The target was a DUF3617 family protein from Hyphomicrobium: MTYRRVSTIYLCGAALLSTSGHALAADVPARKAGQWQLTSVSDSIGMTTIRSCIAATDNVVLGDNSKNCGPVDVKTIANETFVNVTCSAGNSRQKISTLLTGDFNTWYRAVTKITFDPPQAGVSHLGVIVDGKYLGETCEADKSAAAKP

The starting binder was this nanobody, numbered sequentially along its chain: QVQLVESGGGLVQAGGSLRLSCAASRRLSSFFDMAWFRQAPGKEREFVAKINLYLGSTTYGDSVKGRFTISRDKGKNTVYLQMDSLKPEDTAVYYCAASRPWFGSSKSDVFQYWGQGTQVTVSS

Here is the predicted structure of the unmutated complex.
Amino acid sequence: MTYRRVSTIYLCGAALLSTSGHALAADVPARKAGQWQLTSVSDSIGMTTIRSCIAATDNVVLGDNSKNCGPVDVKTIANETFVNVTCSAGNSRQKISTLLTGDFNTWYRAVTKITFDPPQAGVSHLGVIVDGKYLGETCEADKSAAAKP
Amino acid sequence: QVQLVESGGGLVQAGGSLRLSCAASRRLSSFFDMAWFRQAPGKEREFVAKINLYLGSTTYGDSVKGRFTISRDKGKNTVYLQMDSLKPEDTAVYYCAASRPWFGSSKSDVFQYWGQGTQVTVSS
């Protein structure tokens, strides 16, 4: 009787590795593709509301500014996701710390502190709160924009 | 009132260079990103270049990578577009745009402030 070992490695590991949406390699949550209403609030600059057509690949923390950034550190605890990243260009450095909440399918909130080194025009940090509200799968056409103030 | 004023457009031979300027009526720290877009007759507006005004990091459209350079002068509240190795297909009206604090995008829908545009014509 030659063999009776079960080569079955312990497969129970597969557990669920996250698939809440296919985030970029750093597991930043992905927003549902479509039209979103985005409201940004900052103490020093005020409130702005826009509508934007978001693709699932759009990074909710960095947008398309990832080129000069180091590793994105992502940690999820309960229903809160903490994202930290440092970006640099020349002698300028920017630390971005973001708390993400929401389901990213109908709503989300990003609470961000950005620290600048050196300070920019006397500003050493900036706090920004962004609230997103999903409006639907169909994006608004936006080109021919009459380039108006 | 926020105003953006472009200058530096004109006629240039293919292979030549131009530098566009965008002067802002507010300090650049009032914005998060500034960008250049262009629109040729009969075409949709196209993203050209963007600079993050706090970090200085830049993003370029595929059609201009390696030929165009966006930069800023914080002291003059001005953003520049250096355009080298110009081609006839670069012919367009070039617009400066700015956004308030926001998590970066090269899409035009995130920009609230727009200039009147400056014509660039590249002759073959």

All structures and binding outcomes described here were computed rather than measured.

Once the first swap, T59A, was made, the binder was predicted to grip the target more loosely than the starting design did. Thr59, in CDR2, had only brushed the target's Asp64, and alanine made no steady contact. The binder's Ser106 also lost a hydrogen bond to that aspartate, and its Lys107 lost a salt bridge to target Asp58, so the threonine may have offered indirect support.

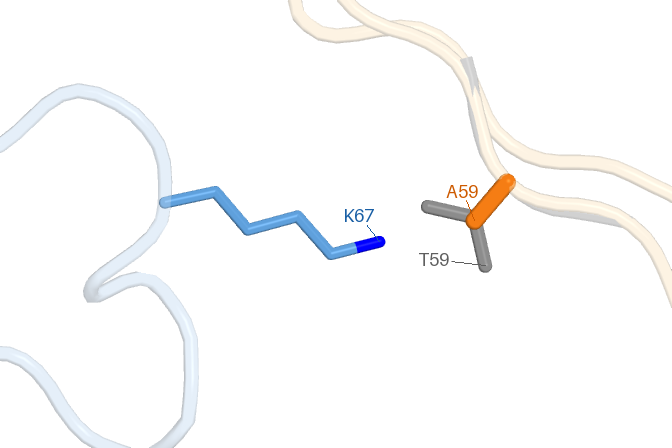
The T59A swap near target Lys67, with the old side chain in gray, the new one in orange and target residues in blue. In every panel, a dashed line is a polar contact in that particular model; only those that persist from model to model count as bonds in the text.

Variant S105Y, modelled against the target, showed a large loss in affinity. Ser105, in CDR3, had sat just within reach of the target's Asp64. With tyrosine there, no reliable bound arrangement emerged, perhaps because a rigid ring was hard to accommodate beside that target loop.

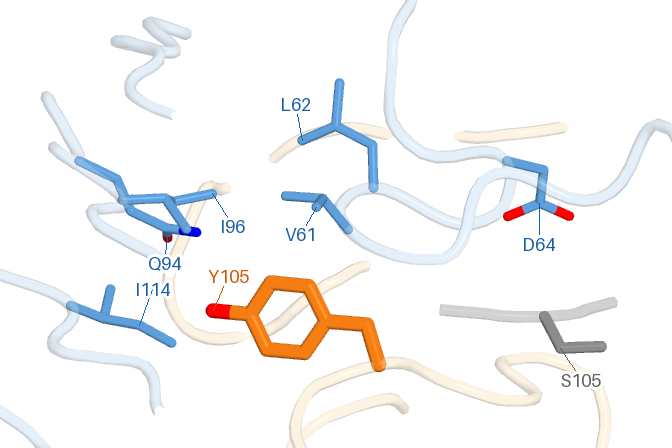
S105Y, with target residues including Leu62, Asp64 and Ile96.

Predicted binding with K50H and S105N worsened sharply, and the binder could not be placed with confidence. Lys50, in CDR2, had formed a salt bridge with the target's Asp64 and a hydrogen bond with its Asn65. Histidine, shorter and mostly uncharged, was probably a poor substitute, though the CDR3 swap may also have contributed.

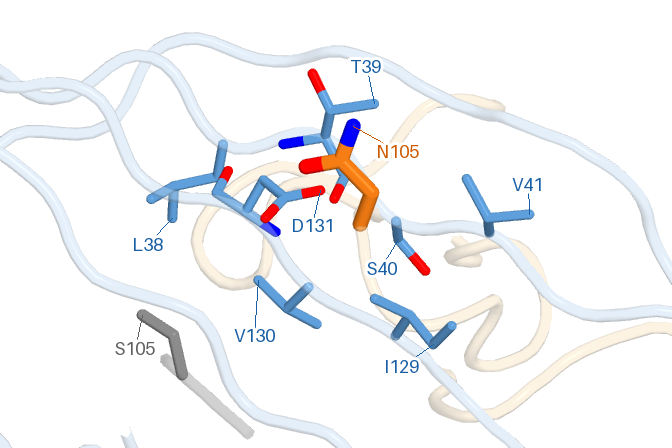
S105N, with target residues including Leu38, Ser40 and Val130.

The binder carrying D33S fell far short of the running best in predicted binding and had no dependable pose. Asp33, in CDR1, had merely grazed the target's Asn65, so its contacts did not explain the size of the loss.

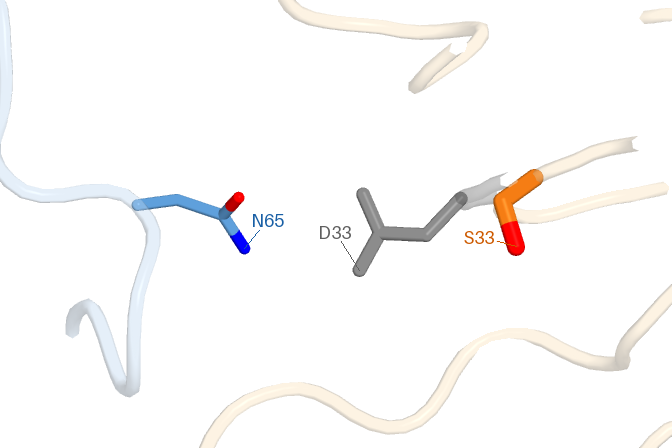
D33S and target Asn65.

The paired Y54V and G104T swaps seemed to help predicted binding. In CDR2, Tyr54 had rested against target Phe116 and Gln120, with a backbone hydrogen bond to the latter. The smaller valine lay against Ile114 and Phe116, a hydrophobic patch on a target strand. In CDR3, Gly104 had only skimmed a target loop, whereas threonine pressed against that loop's Leu62 and Gly63 and hydrogen-bonded to the Gly63 backbone. Either closer fit could have supplied the gain, and both swaps were carried forward in the new running best.

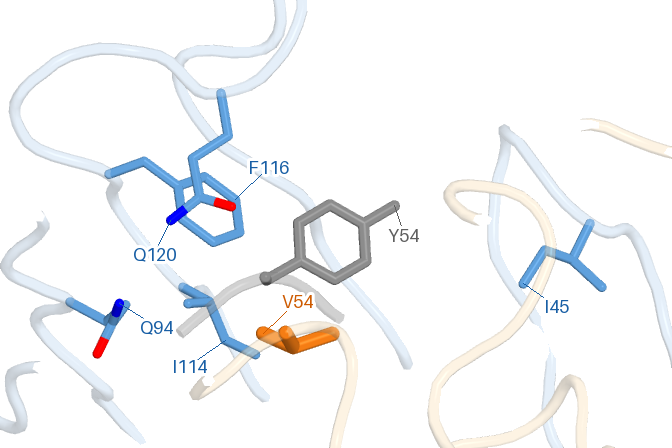
Y54V, with target residues including Ile114, Phe116 and Gln120.

The computed binding call for V54F with G56D was a loss. The binder's Phe54 kept contact with target Phe116 and made a backbone hydrogen bond to Gln94, but gave up Ile114. Its Asp56 put a charge against the target's nonpolar Ala89. Either could have been costly, and the binder's Phe32, Pro101 and Thr104 each lost packing as well.

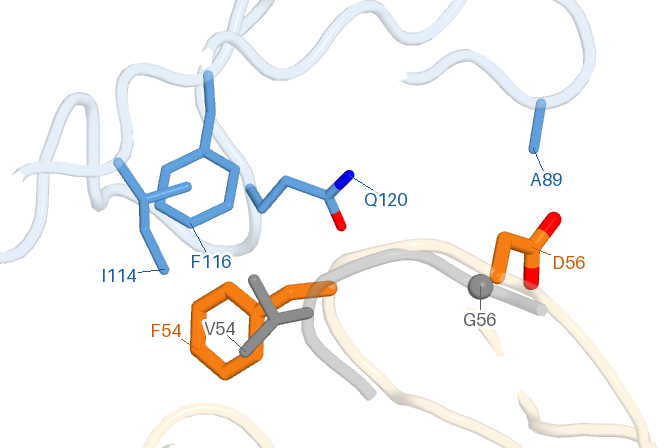
V54F and G56D, with target Ala89, Ile114, Phe116 and Gln120.

With T59I and S105R in place, the binder was expected to grip far more loosely than the running best. Both original residues were small, polar and only marginally in touch with the target's Asp64. Their larger replacements gave no trustworthy complex, and the blame could not be divided between them.

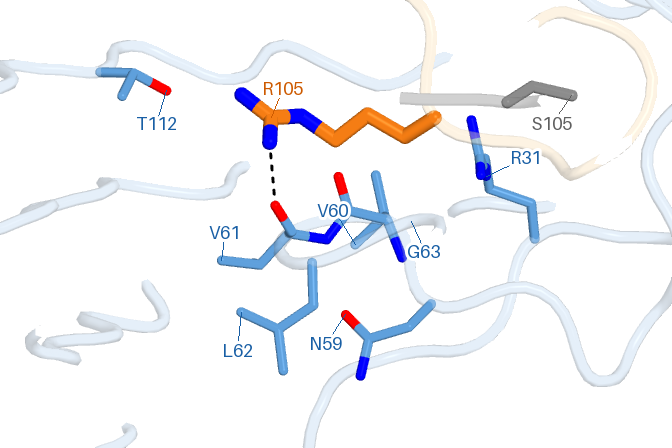
S105R, with target residues including Arg31, Val60 and Leu62.

The variant combining F32Y and S57H showed a steep drop in predicted affinity, with no convincing pose. Phe32, in CDR1, had nestled against the target's Ile45, Leu126 and Val128, while Ser57, in CDR2, had hydrogen-bonded to its Asn65. A hydroxyl may have been unwelcome in that greasy patch, or histidine too bulky for serine's job.

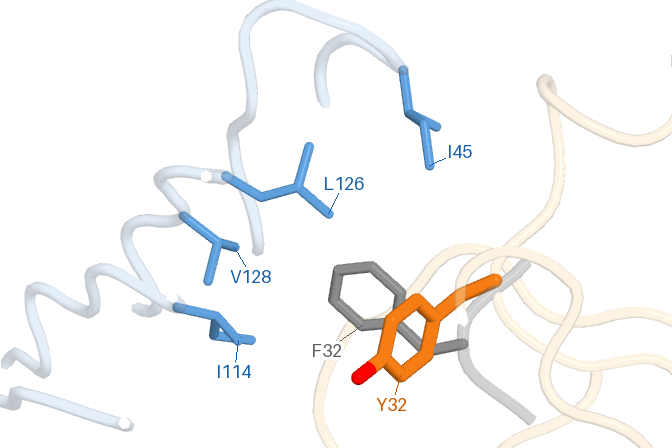
F32Y, with target Ile45, Ile114, Leu126 and Val128.

Modelled binding with G56Y held about level. Where the CDR2 glycine had hardly reached the target's Ala89, tyrosine leaned on it and hydrogen-bonded to target Gln120. The added contacts brought no clear benefit, so the running best kept its glycine.

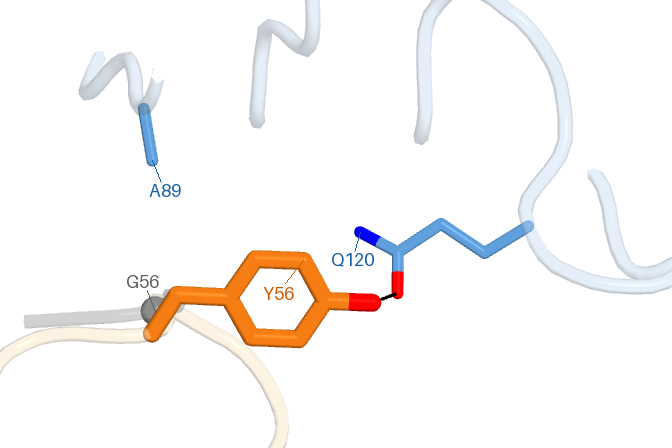
G56Y, with target Ala89 and Gln120.

Carrying F103I and S106K, the binder badly underperformed the running best in predicted binding. Phe103, in CDR3, had spanned the target's strand residues Leu38, Ser40 and Ile50, but isoleucine reached only Leu38. The binder's Ser106 had hydrogen-bonded to target Asp64, which lysine scarcely touched despite its opposite charge. Complementary charges help most when the geometry brings them together.

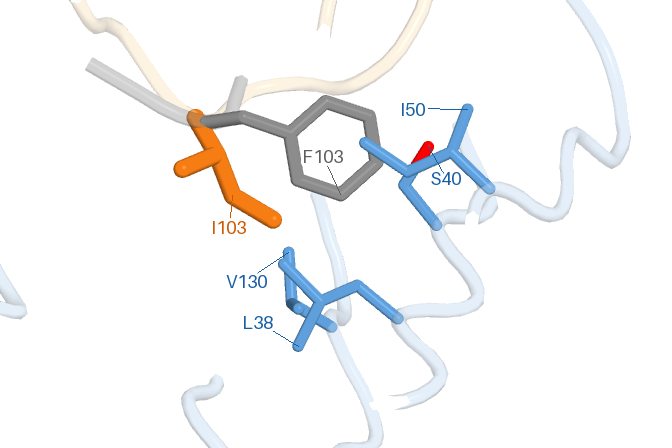
F103I, with target Leu38, Ser40, Ile50 and Val130.

Pairing F32Y with F103I appeared to hurt computed binding. The binder's Tyr32 left the hydrophobic patch that phenylalanine had occupied and made only glancing contact with target Asn65. Its Ile103 held on to the target's Leu38 and Ile50 but missed Ser40. Phenylalanine looked the better fit at both sites, although neither swap was tested alone.

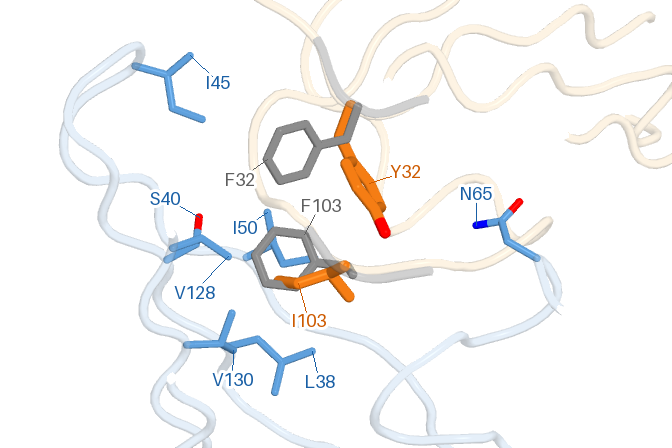
F103I and F32Y, with target residues including Leu38, Ile45, Ile50 and Asn65.

For D109W with V110L, the binding prediction was a heavy loss. In CDR3, Asp109 had hydrogen-bonded to the target's Ser52 and the backbone of its Cys53, while Val110 sat against its Ile50. The variant had no well-defined pose. Larger nonpolar side chains plausibly broke those bonds or crowded the target strand.

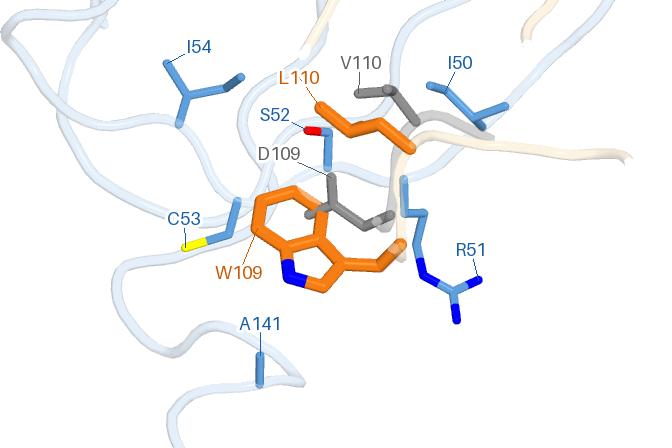
D109W and V110L, with target residues including Ile50, Ser52 and Cys53.

Once W102Y and F103D were made, the modelled grip was much looser than that of the running best. In CDR3, Trp102 had lain against target Ile114 and Val128. Tyrosine traded Ile114 for Val130 and gained hydrogen bonds to the target's Ser40 and Val61. The binder's Asp103, however, lost nearly all of phenylalanine's packing. A charge facing that largely hydrophobic surface was the likelier culprit, though the swaps were not separated.

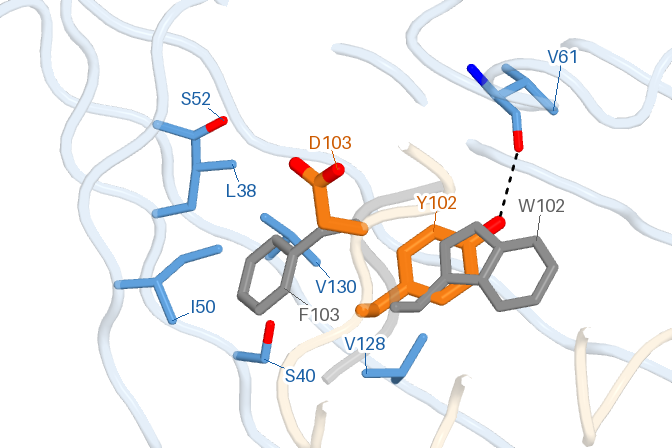
W102Y and F103D, with target residues including Leu38, Ser40, Val128 and Val130.

Variant N52E came out with lower computed affinity. Asn52, in CDR2, had rested against the target's Asn65, and glutamate kept that contact while adding a hydrogen bond. But the binder's Ser57 and Leu55 both lost their hold on the same asparagine, suggesting that the longer side chain gained its bond at its neighbours' expense.

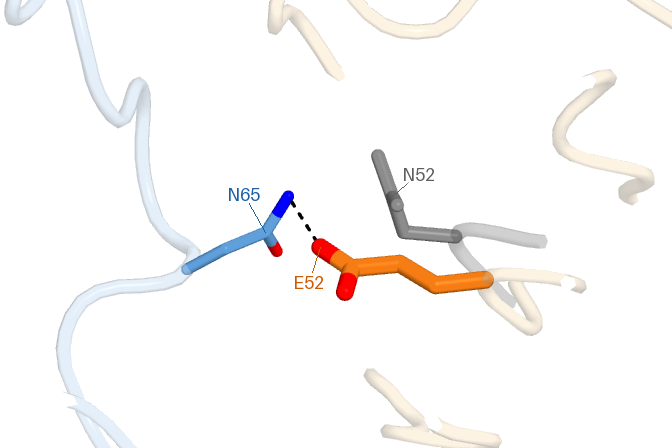
N52E and target Asn65.

Predicted binding with P101I improved greatly, making this the new running best. Pro101, in CDR3, had touched the target's Ser40 and Thr48, and isoleucine kept both while reaching Ile50. Next door, the binder's Arg100 gained packing against target Thr48, and its Trp102 gained a backbone hydrogen bond to target Ser40 and contact with Val130. Some CDR1 and CDR2 contacts were lost. The branched side chain probably covered the strands better, and removing proline's ring may have let the loop settle.

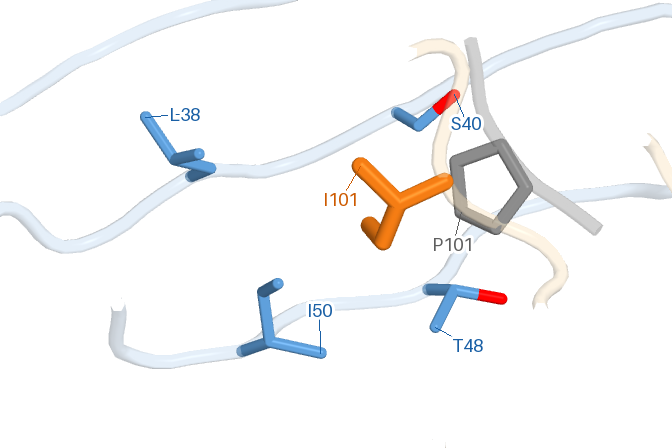
P101I, with target Leu38, Ser40, Thr48 and Ile50.

The binder bearing I101F and D109L was predicted to underperform the running best. Its Phe101 added target Leu38 and Thr39 to isoleucine's contacts. Its Leu109 gave up aspartate's hydrogen bonds to target Ser52 and Cys53, making a backbone bond to Ser144 instead. The pose also shifted, so either the ring's bulk or the missing polar anchor could have been responsible.

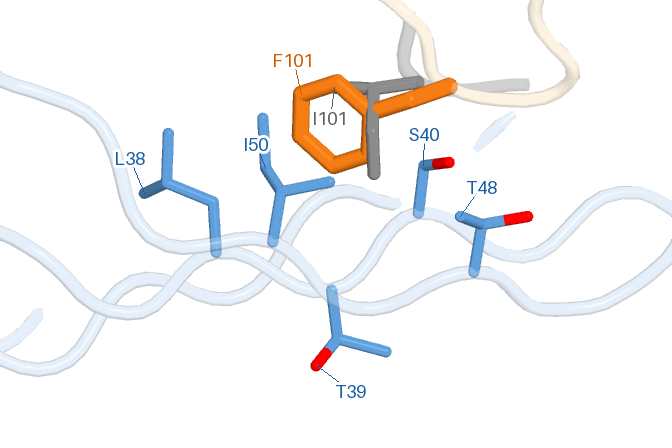
I101F, with target Leu38, Thr39, Ser40, Thr48 and Ile50.

The S30R and S105R swaps seemed to do little to predicted binding, and neither was kept. Both serines had been on the fringe of the interface. Arg30, in CDR1, hydrogen-bonded to the backbone of target Ser44, while Arg105, in CDR3, bonded to target Ser52 and Cys53 and formed a salt bridge with Asp58. The cost of ordering long, well-hydrated side chains may have offset these contacts. Arginine at 105 was tolerated here, unlike in its earlier pairing with T59I, although that step also lacked P101I.

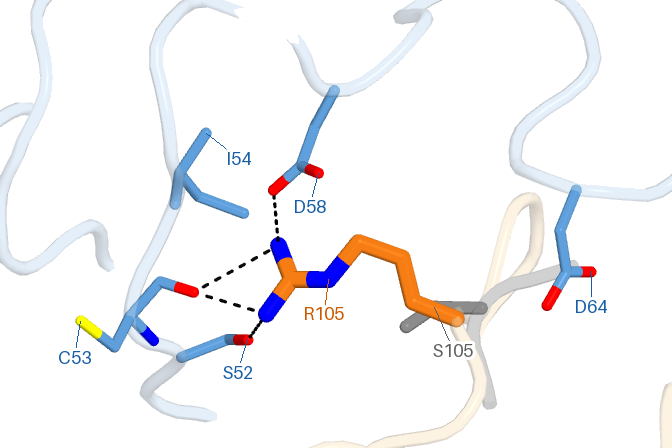
S105R, with target Ser52, Cys53, Ile54, Asp58 and Asp64.

The best design overall carried Y54V, P101I and G104T. It had a confidently modelled interface and was predicted to bind far better than the starting nanobody.

Its sequence was: QVQLVESGGGLVQAGGSLRLSCAASRRLSSFFDMAWFRQAPGKEREFVAKINLVLGSTTYGDSVKGRFTISRDKGKNTVYLQMDSLKPEDTAVYYCAASRIWFTSSKSDVFQYWGQGTQVTVSS

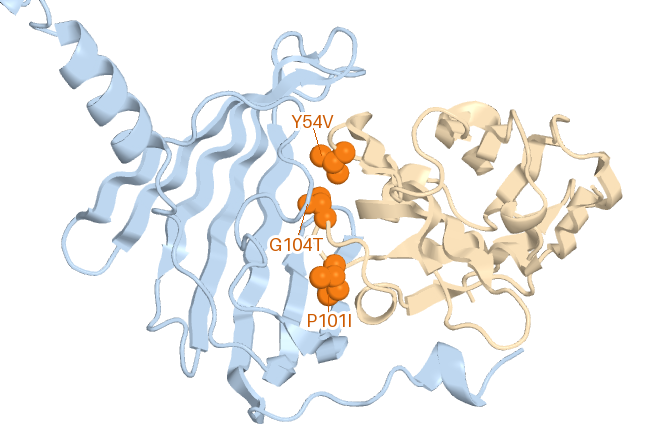
The whole final complex, with the target in pale blue, the binder in pale orange and the side chains changed by Y54V, P101I and G104T as orange spheres.

For this target, the predictions favored a CDR3 that laid hydrophobic side chains across the strands. Isoleucine at binder position 101, against target Ser40, Thr48 and Ile50, was the only gain traced to a single swap. Beside it, the best design kept aromatic Trp102 on the target's Ile114, Val128 and Val130, and Phe103 on its Leu38 and Arg31. The binder's Phe32, Leu55, Val110 and compact Val54 extended the nonpolar cover.

Around that core, the predictions favored well-placed polar anchors. The binder's positive Lys50 and small, hydroxyl-bearing Ser57, Thr104 and Ser106 held the target loop from Leu62 to Asn65, while its Asp109 bonded to target Ser52 and Cys53.

As single swaps in the binder, D33S, N52E, T59A and S105Y were disfavored, even though most of the replaced residues had little target contact. Paired swaps argued, less directly, against adding polarity at 32 or 103, shrinking 103, or replacing the anchors at 50, 57, 106 and 109. Extra hydrogen bonds or salt bridges at the rim were not enough to improve predicted binding.